# A nanobody against a peptidyl-prolyl cis-trans isomerase

The starting design was a nanobody that sat against its target, a peptidyl-prolyl cis-trans isomerase, using all three CDR loops and part of its framework. Everything said here about binding, structures and outcomes alike, came from computational prediction rather than measurement.

Target sequence: MADTQAILKTNRGDITINLFPDHAPETVDNFTGLAEGTKSYDAGNGRTGPFYDGLGFHRVISGFMIQGGCPLGTGTGGPGYTFKDEVNSGLVFDKPYLLAMANAGPGTNGSQFFITVGATSWLNGKHTIFGEVADQAGRDVVDAIATTATGPGDRPVEPVVIESVQVVR

Starting nanobody: QVQLQESGGGLVQAGGSLRLSCAVSGITVSSANMYWYRQAPGKQRELVAIIDSDGETYYADSAKGRFTISRDNTKNTVYLQMDNLKPEDTAVYYCNADLGMLSYWGQGTQVTVSS

Predicted complex (target, then binder):
């Protein structure tokens, strides 16, 4: 029934994600609207259209997660607004390959998200979980990104770029 | 500016103990999730221990029962007590402060465990 997917088409391969609109309806609506360019935003840099196109995974920590979706590529950017957490769904960080919102504390969700590569139970109740990687091919791509060489600030030495995001309903 | 400085590494014989320190400036340690990672030559960096902003602790399987993470908010410092050390614990140990969307790393401290 909740068959909404996002395909992150990256320069390292495609990551197909099952989204959880029943568990995190506002978060999924925000993500898909930004991805398709149908949600109004102000990234502070003149960006228009599909929000995630050309953005990267700017912070990668092997054994933990890969994080992207910052319009400035620095971890400091967002869509010009914030919205509430959806953490009362019963979902917990008990397995890898979960998709969740990055934030700077309660109620500060914007555009940034991360995909886990291990169980991260210390994040329970602090980050909205709104999807999971759908298949082994996507999990292999996530693992390859998570182990890419990084420099200062956990930034991939070779950029990992989200070329586009396809929403499948 | 945020700085993390690890200390307390060194050479120790198997079965011994070391206490690592991470002195933090520019942020308050209780405002971050604080991590210890390690990286052995030729290996990927791996998580060792976490103390989250609420003071709850978590350990990798390789560290459970032997390592203890703690913090002293008055000294703005995080510690890793390492007991019953084994040669496979030989690595550079790094402190990391994670503020959610930003994180900061120390320079690392070498731990060498001789057999």
């Amino acid at each position: 029934m909740a068959d909404t997917q996002a395909i992150l088409k990256t320069n390292r391969g495609d990551i197909t994600i099952n989204l959880f609109p029943d568990h995190a309806p506002e978060t999924v609506d925000n993500f898909t609207g930004l991805a398709e360019g149908t949600k109004s935003y102000d990234a502070g840099n003149g960006r228009t259209g599909p929000f995630y196109d050309g953005l990267g995974f700017h912070r990668v920590i092997s054994g933990f997660m890969i994080q992207g979706g910052c319009p400035l590529g620095t971890g400091t950017g967002g869509p010009g607004y914030t919205f509430k957490d959806e953490v009362n769904s019963g979902l917990v960080f008990d397995k890898p390959y979960l998709l969740a919102m990055a934030n700077a504390g309660p109620g500060t969700n914007g555009s940034q998200f991360f995909i886990t590569v291990g169980a991260t139970s210390w994040l329970n109740g602090k980050h909205t979980i709104f999807g999971e990687v759908a298949d082994q091919a996507g999990r292999d791509v996530v693992d390859a990104i998570a182990t890419t060489a990084t420099g200062p600030g956990d930034r991939p030495v070779e950029p990992v770029v989200i070329e586009s995001v396809q929403v499948v309903r | 500016q945020v700085q993390l400085q690890e200390s307390g590494g060194g050479l120790v014989q198997a079965g011994g103990s070391l206490r690592l320190s991470c002195a933090v400036s520019g942020i308050t340690v209780s405002s971050a999730n604080m991590y210890w990672y390690r990286q052995a030559p030729g290996k990927q960096r791996e998580l060792v221990a976490i103390i989250d902003s609420d003071g709850e602790t978590y350990y990798a399987d390789s560290a459970k029962g032997r390592f203890t993470i703690s913090r002293d908010n008055t000294k703005n410092t995080v510690y890793l007590q390492m007991d019953n050390l084994k040669p496979e614990d030989t690595a550079v140990y790094y402190c990391n402060a994670d503020l959610g969307m930003l994180s900061y790393w120390g320079q690392g401290t070498q731990v060498t465990v001789s057999s």

Residues are numbered sequentially along each chain, without an antibody numbering scheme.

The binder's Y35, L47, I50 and Y58 gathered around W122, a tryptophan on a target helix. Y35 also hydrogen-bonded to it and rested against target F64. Nearby, D52 and D54 in CDR2 formed salt bridges with target K126.

In CDR3, M101 lay against the target's A102, N103, A104 and Q112, and L102 against target loop residues G75 and T76. Binder D98 paired with target R59, while binder S103 hydrogen-bonded to that arginine and to target D154. From the framework, Y37, Q44, R45 and W105 reached the target's I61, T147, S62 and D154, respectively.

Each design was compared with the parent sequence, meaning the best one up to that point.

## Around the target's W122 and A102–A104 loop

The first design changed N to D at position 33, in CDR1, and the predicted grip on the target stayed about as it was. The asparagine had only grazed target W122 and L123, and the aspartate only grazed target K126. The new charge found no salt bridge, and the starting design remained the parent sequence.

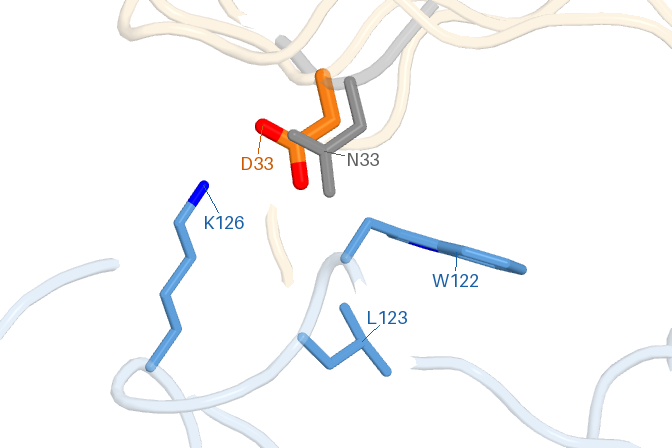
N to D at position 33 beside target W122, L123 and K126, with the old side chain in gray, the new one in orange and target residues in blue. The close-ups each come from a single predicted structure, whose polar contacts are dashed; the discussion ignores those that don't recur across predictions.

Following M to H at position 101, the complex showed impaired predicted binding. Methionine had fitted along target A102 to A104 and Q112, whereas the histidine design could not be placed reliably. A rigid, polar ring may be a poor replacement for that flexible chain.

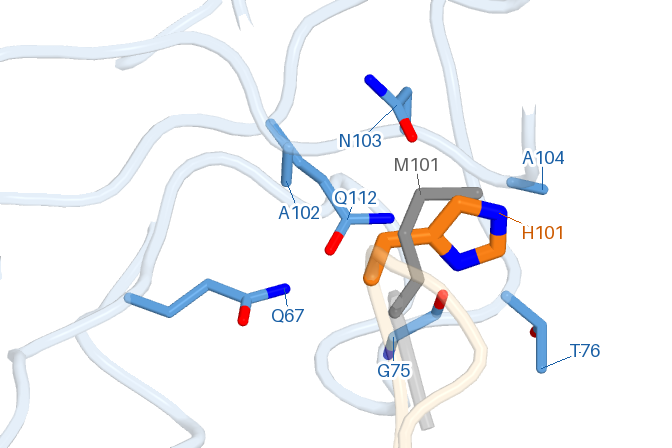
M to H at position 101, with target A102, N103, A104 and Q112.

For I to H at position 50 together with S to Y at position 53, predicted binding was sharply down. Binder I50 had pressed on target W122, and S53 had just brushed target K126. No dependable pose emerged. Losing a hydrophobic neighbor of the tryptophan is a plausible cause, but the bulky tyrosine could also have contributed.

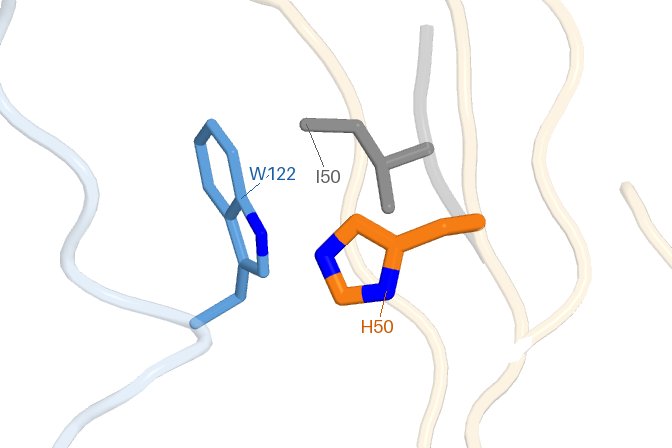
I to H at position 50, with target W122.

With N to V at position 33 and D to P at position 52, the binder was expected to hold about as tightly as the parent sequence. Valine skimmed target W122, while proline gave up the salt bridge to target K126 and settled against W122. Binder M101 also lost touch with target A104, and binder S103 lost its hydrogen bond to target D154. The new nonpolar contact may have offset these losses, but the pair was not kept.

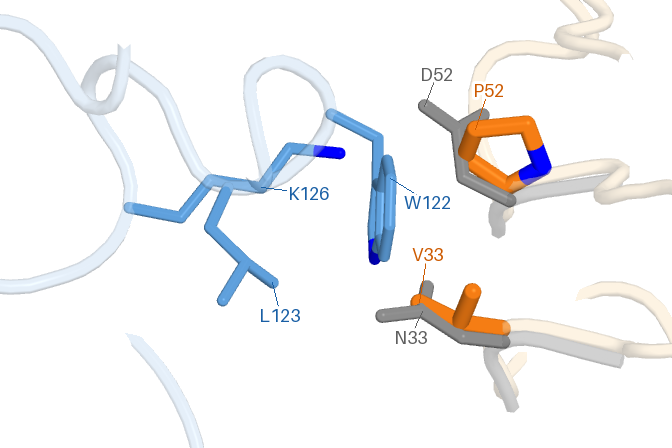
D to P at position 52 and N to V at position 33, with target W122, L123 and K126.

A binder with I to L at position 50 and Y to Q at position 58 was a far weaker predicted hit. Both original side chains had leaned on target W122, and without them the binder's placement was uncertain. Leucine branches differently and glutamine lacks an aromatic face, so either could have disturbed the fit.

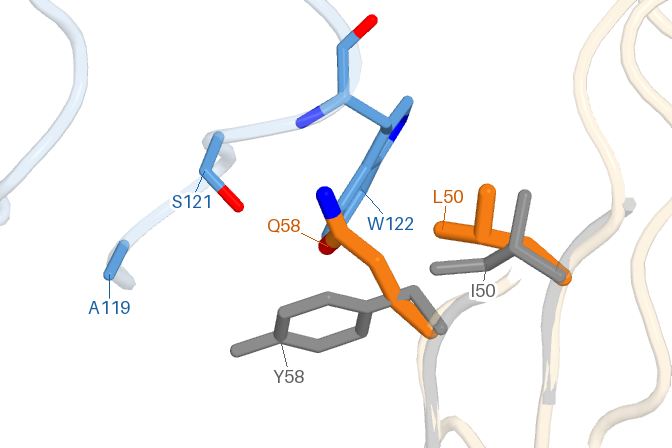
Y to Q at position 58 and I to L at position 50, overlaid on the earlier pose with target A119, S121 and W122.

The next design carried Y to I at position 35 and M to W at position 101, and its modelled grip loosened. Binder W101 kept methionine's contacts, reached target G75 and T76, and added hydrogen bonds to target Q67, A102 and N103. Isoleucine, however, made no lasting contact where tyrosine had engaged target F64 and W122. That loss may have outweighed the gains, though neither substitution was tried alone.

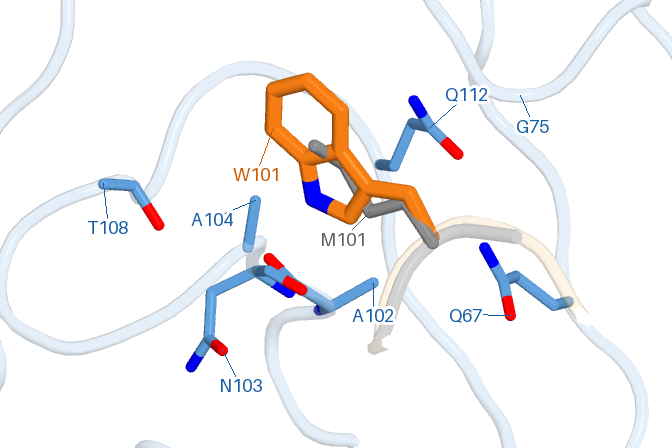
M to W at position 101, with target Q67, G75, A102 to A104 and Q112.

After Y to R at position 35 and L to I at position 102, the complex again showed impaired predicted binding. Arginine only brushed target F64, W122 and L123, suggesting that a flexible, charged chain could not stand in for the phenol ring. Isoleucine kept leucine's contact with target G75 but missed T76.

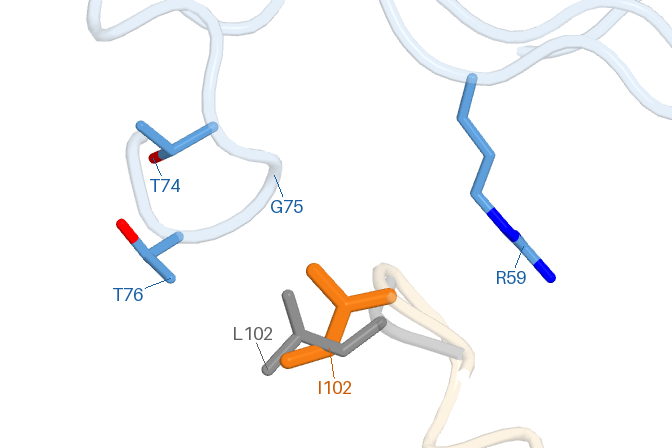
L to I at position 102, with target R59, T74, G75 and T76.

## CDR2 and the target's S121–K126 stretch

For S to D at position 53 with G to K at position 100, predicted binding was up. Aspartate turned a glancing contact with target K126 into a salt bridge. Lysine lay against target A104, where glycine had only skirted target R59, Q67 and N103. Binder S103 meanwhile traded its hydrogen bond to R59 for packing. Either substitution could have driven the gain, and both entered the parent sequence.

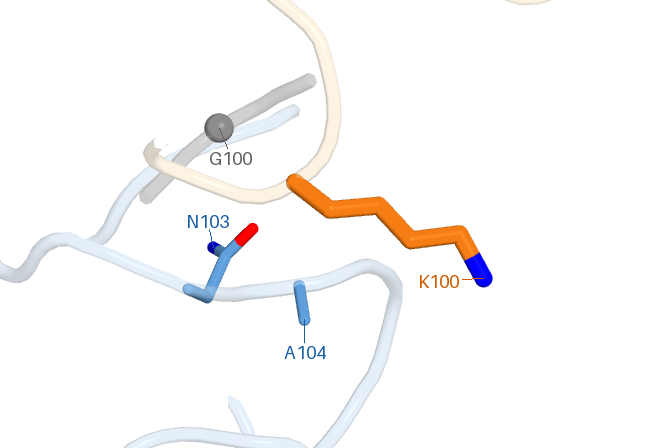
G to K at position 100, with target N103 and A104.

With N to S at position 33 and Y to N at position 58, the binder was expected to hold less tightly. Serine lost the faint contacts with target W122, L123 and K126. Binder N58 still touched W122 and added a hydrogen bond to target S121, but a small amide probably covers the tryptophan less well than an aromatic ring.

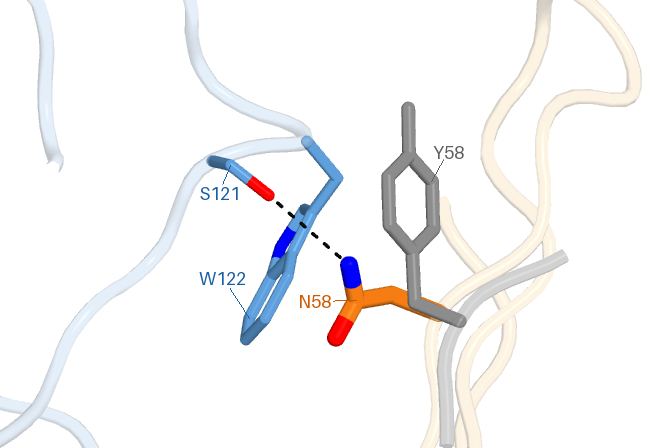
Y to N at position 58, with target S121 and W122.

The design with D to T at position 54 was a weaker predicted hit. Neutral threonine hardly reached target K126, so the lost salt bridge seems to have mattered in this parent sequence.

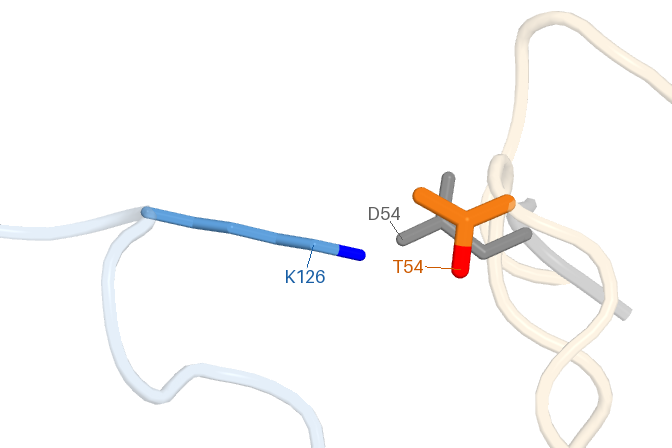
D to T at position 54, with target K126.

## The target's R59 and the W122 helix

The binder was next altered by S to Y at position 103, which greatly loosened its predicted grip. Serine had sat against target R59 and hydrogen-bonded to target D154. Tyrosine lay on target N103 instead, and the whole binder shifted: Y35 lost its hold on target W122, and M101 left target Q112. The ring was probably too large for the original site.

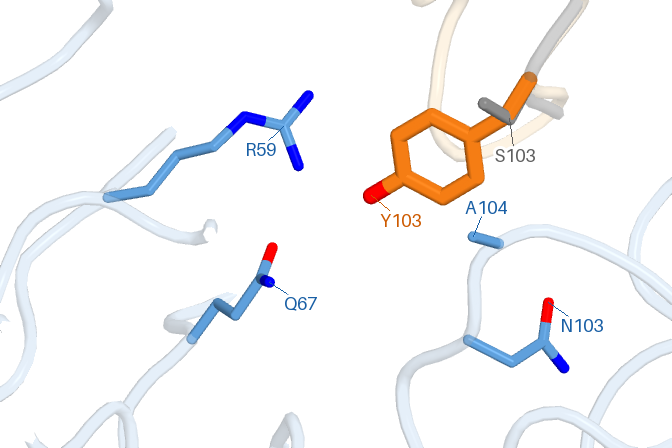
S to Y at position 103, with the old binder overlaid on the new pose and target R59, Q67, N103 and A104 drawn.

Following D to I at position 52, the complex showed improved predicted binding. Isoleucine abandoned the salt bridge to target K126 and joined the cluster on target W122. Binder D54 lost its salt bridge too, so covering the tryptophan was apparently worth more here, perhaps because D53 still paired with the lysine. The earlier proline had made a similar exchange without a net gain, but in a different background. I52 joined the parent sequence.

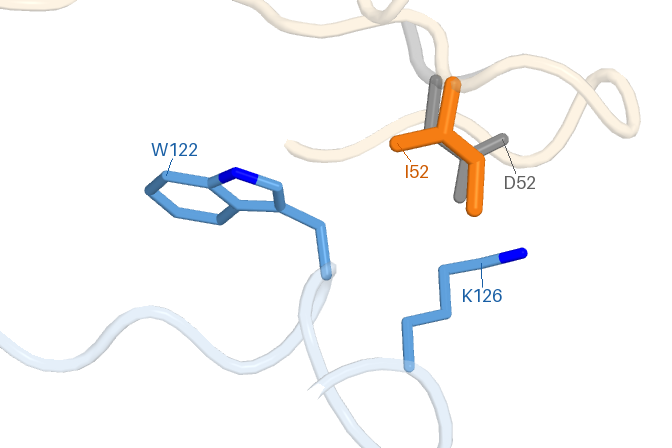
D to I at position 52, with target W122 and K126.

For M to L at position 101, predicted binding was down. Leucine kept the contacts with target A102, N103 and Q112 and added A104, so the contacts alone did not explain the decline.

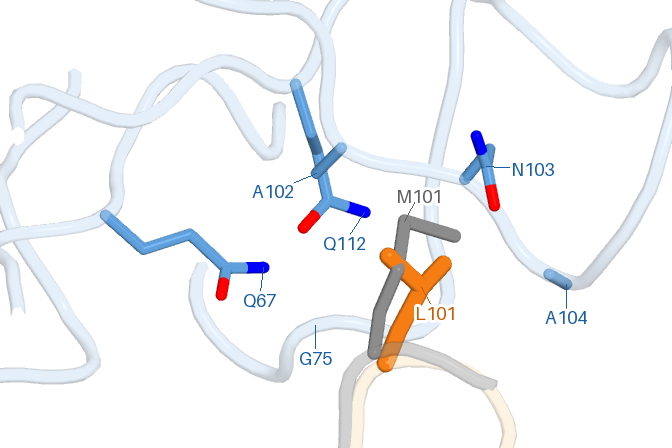
M to L at position 101, with target A102, N103, A104 and Q112.

With I to M at position 50 and Y to P at position 58, the binder was expected to hold far less tightly. It adopted a different pose in which both positions had left target W122. Methionine grazed target T74 and T76, and proline had no consistent partner. Dismantling part of the tryptophan's surroundings may have unmoored the binder.

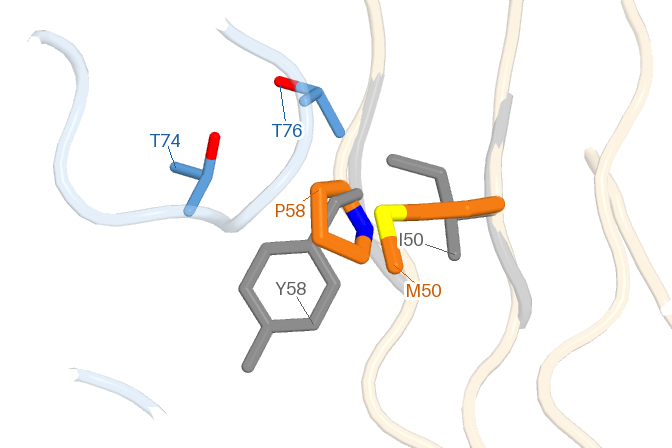
I to M at position 50 and Y to P at position 58, with the old binder overlaid on the new pose and target T74 and T76 drawn.

## CDR3 and the flanks of W122

A binder with Y to M at position 58 and L to I at position 102 was a weaker predicted hit. Methionine kept contact with target W122 and added S121, while isoleucine again missed target T76. Binder M101 lost target Q112, and binder S103 went from packing against target R59 to hydrogen-bonding with it. The missing ring, the shorter reach at 102 or both could have been responsible.

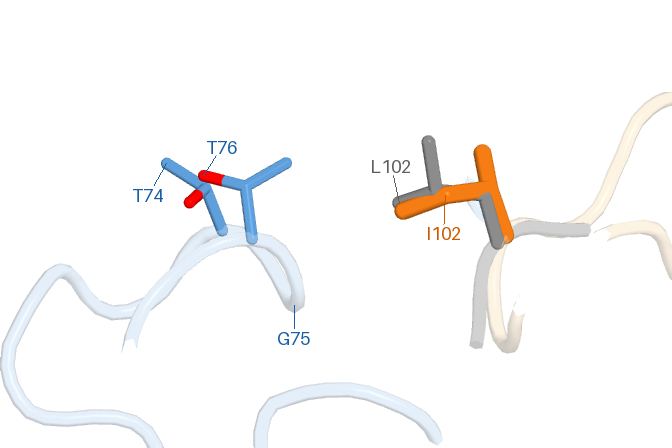
L to I at position 102, with target T74, G75 and T76.

Changing L to M at position 102 and S to L at position 103 loosened the modelled grip drastically. The original pair had spanned the target's G75, T76, R59 and D154, and the new design had no trustworthy pose. Crowding at binder position 103 would fit the tyrosine result, although methionine may share the blame.

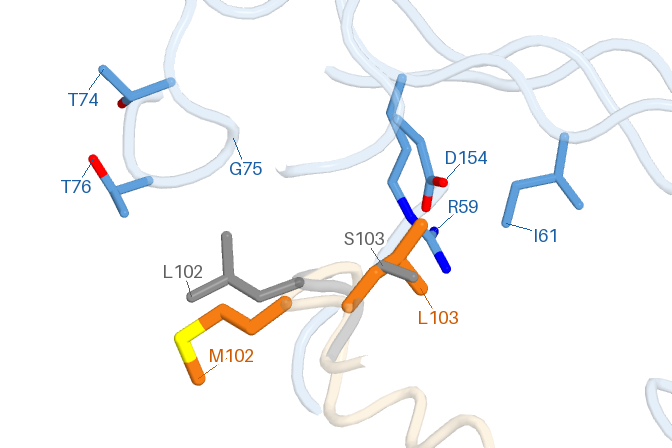
S to L at position 103 and L to M at position 102, overlaid on the earlier pose with target R59, G75, T76 and D154.

Following D to E at position 53 and S to R at position 103, predicted binding was severely impaired. Again the binder could not be placed with confidence. Glutamate retained the charge that had paired with target K126, so suspicion falls more on arginine, which would bring bulk and a like charge toward target R59.

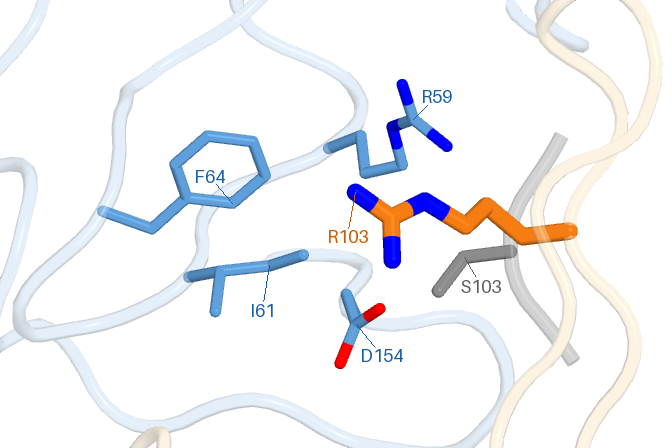
S to R at position 103, with target R59, I61, F64 and D154.

For N to F at position 33 with S to G at position 103, predicted binding was up. Phenylalanine lay across target W122, L123 and K126, filling out a spot where asparagine had made only marginal contact. Glycine gave up the hydrogen bond to target D154 and just grazed target R59. Added packing, relieved crowding or both may explain the gain, and both substitutions were kept.

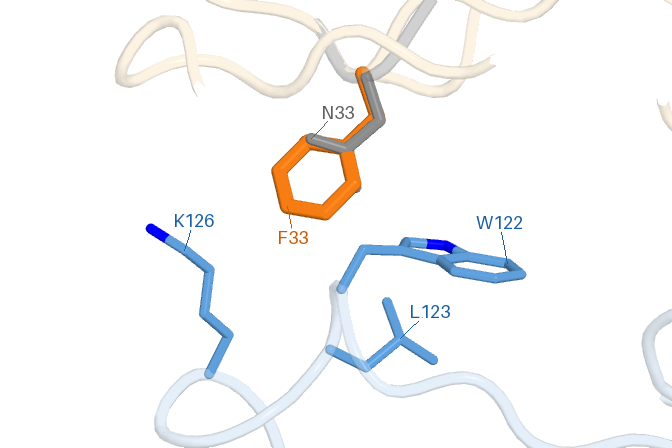
N to F at position 33, with target W122, L123 and K126.

## What this target wants from a binder

That last design was the best overall, with a confidently modelled interface and far better predicted binding than the start. It carried F33, I52, D53, K100 and G103.

Final nanobody: QVQLQESGGGLVQAGGSLRLSCAVSGITVSSAFMYWYRQAPGKQRELVAIIIDDGETYYADSAKGRFTISRDNTKNTVYLQMDNLKPEDTAVYYCNADLKMLGYWGQGTQVTVSS

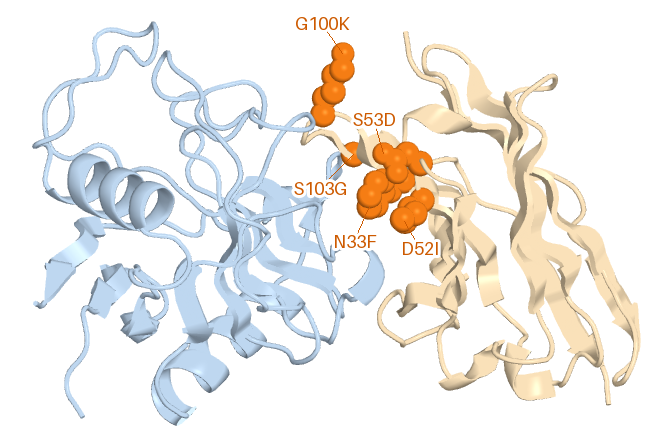
The final complex, with the target in pale blue, the binder in pale orange and side chains that differ from the start as orange spheres.

Above all, the predictions favored surrounding target W122 with aromatic and aliphatic side chains: the binder's F33, Y35, L47, I50, I52 and Y58. Every design that replaced Y35, I50 or Y58 fared worse, though each also carried a second substitution. They also favored an acidic partner for target K126, finally supplied by binder D53.

In CDR3, they favored methionine over histidine or leucine at 101, leucine at 102 reaching target G75 and T76, and K100 against target A104. Binder D98 on target R59, Y37 on target I61 and W105 on target D154 persisted but were never varied.

The predictions argued against stripping side chains from around W122, even where other contacts were gained, and against bulk at binder position 103. Serine or glycine suited that spot, while every design with a larger residue there was predicted to bind far more weakly.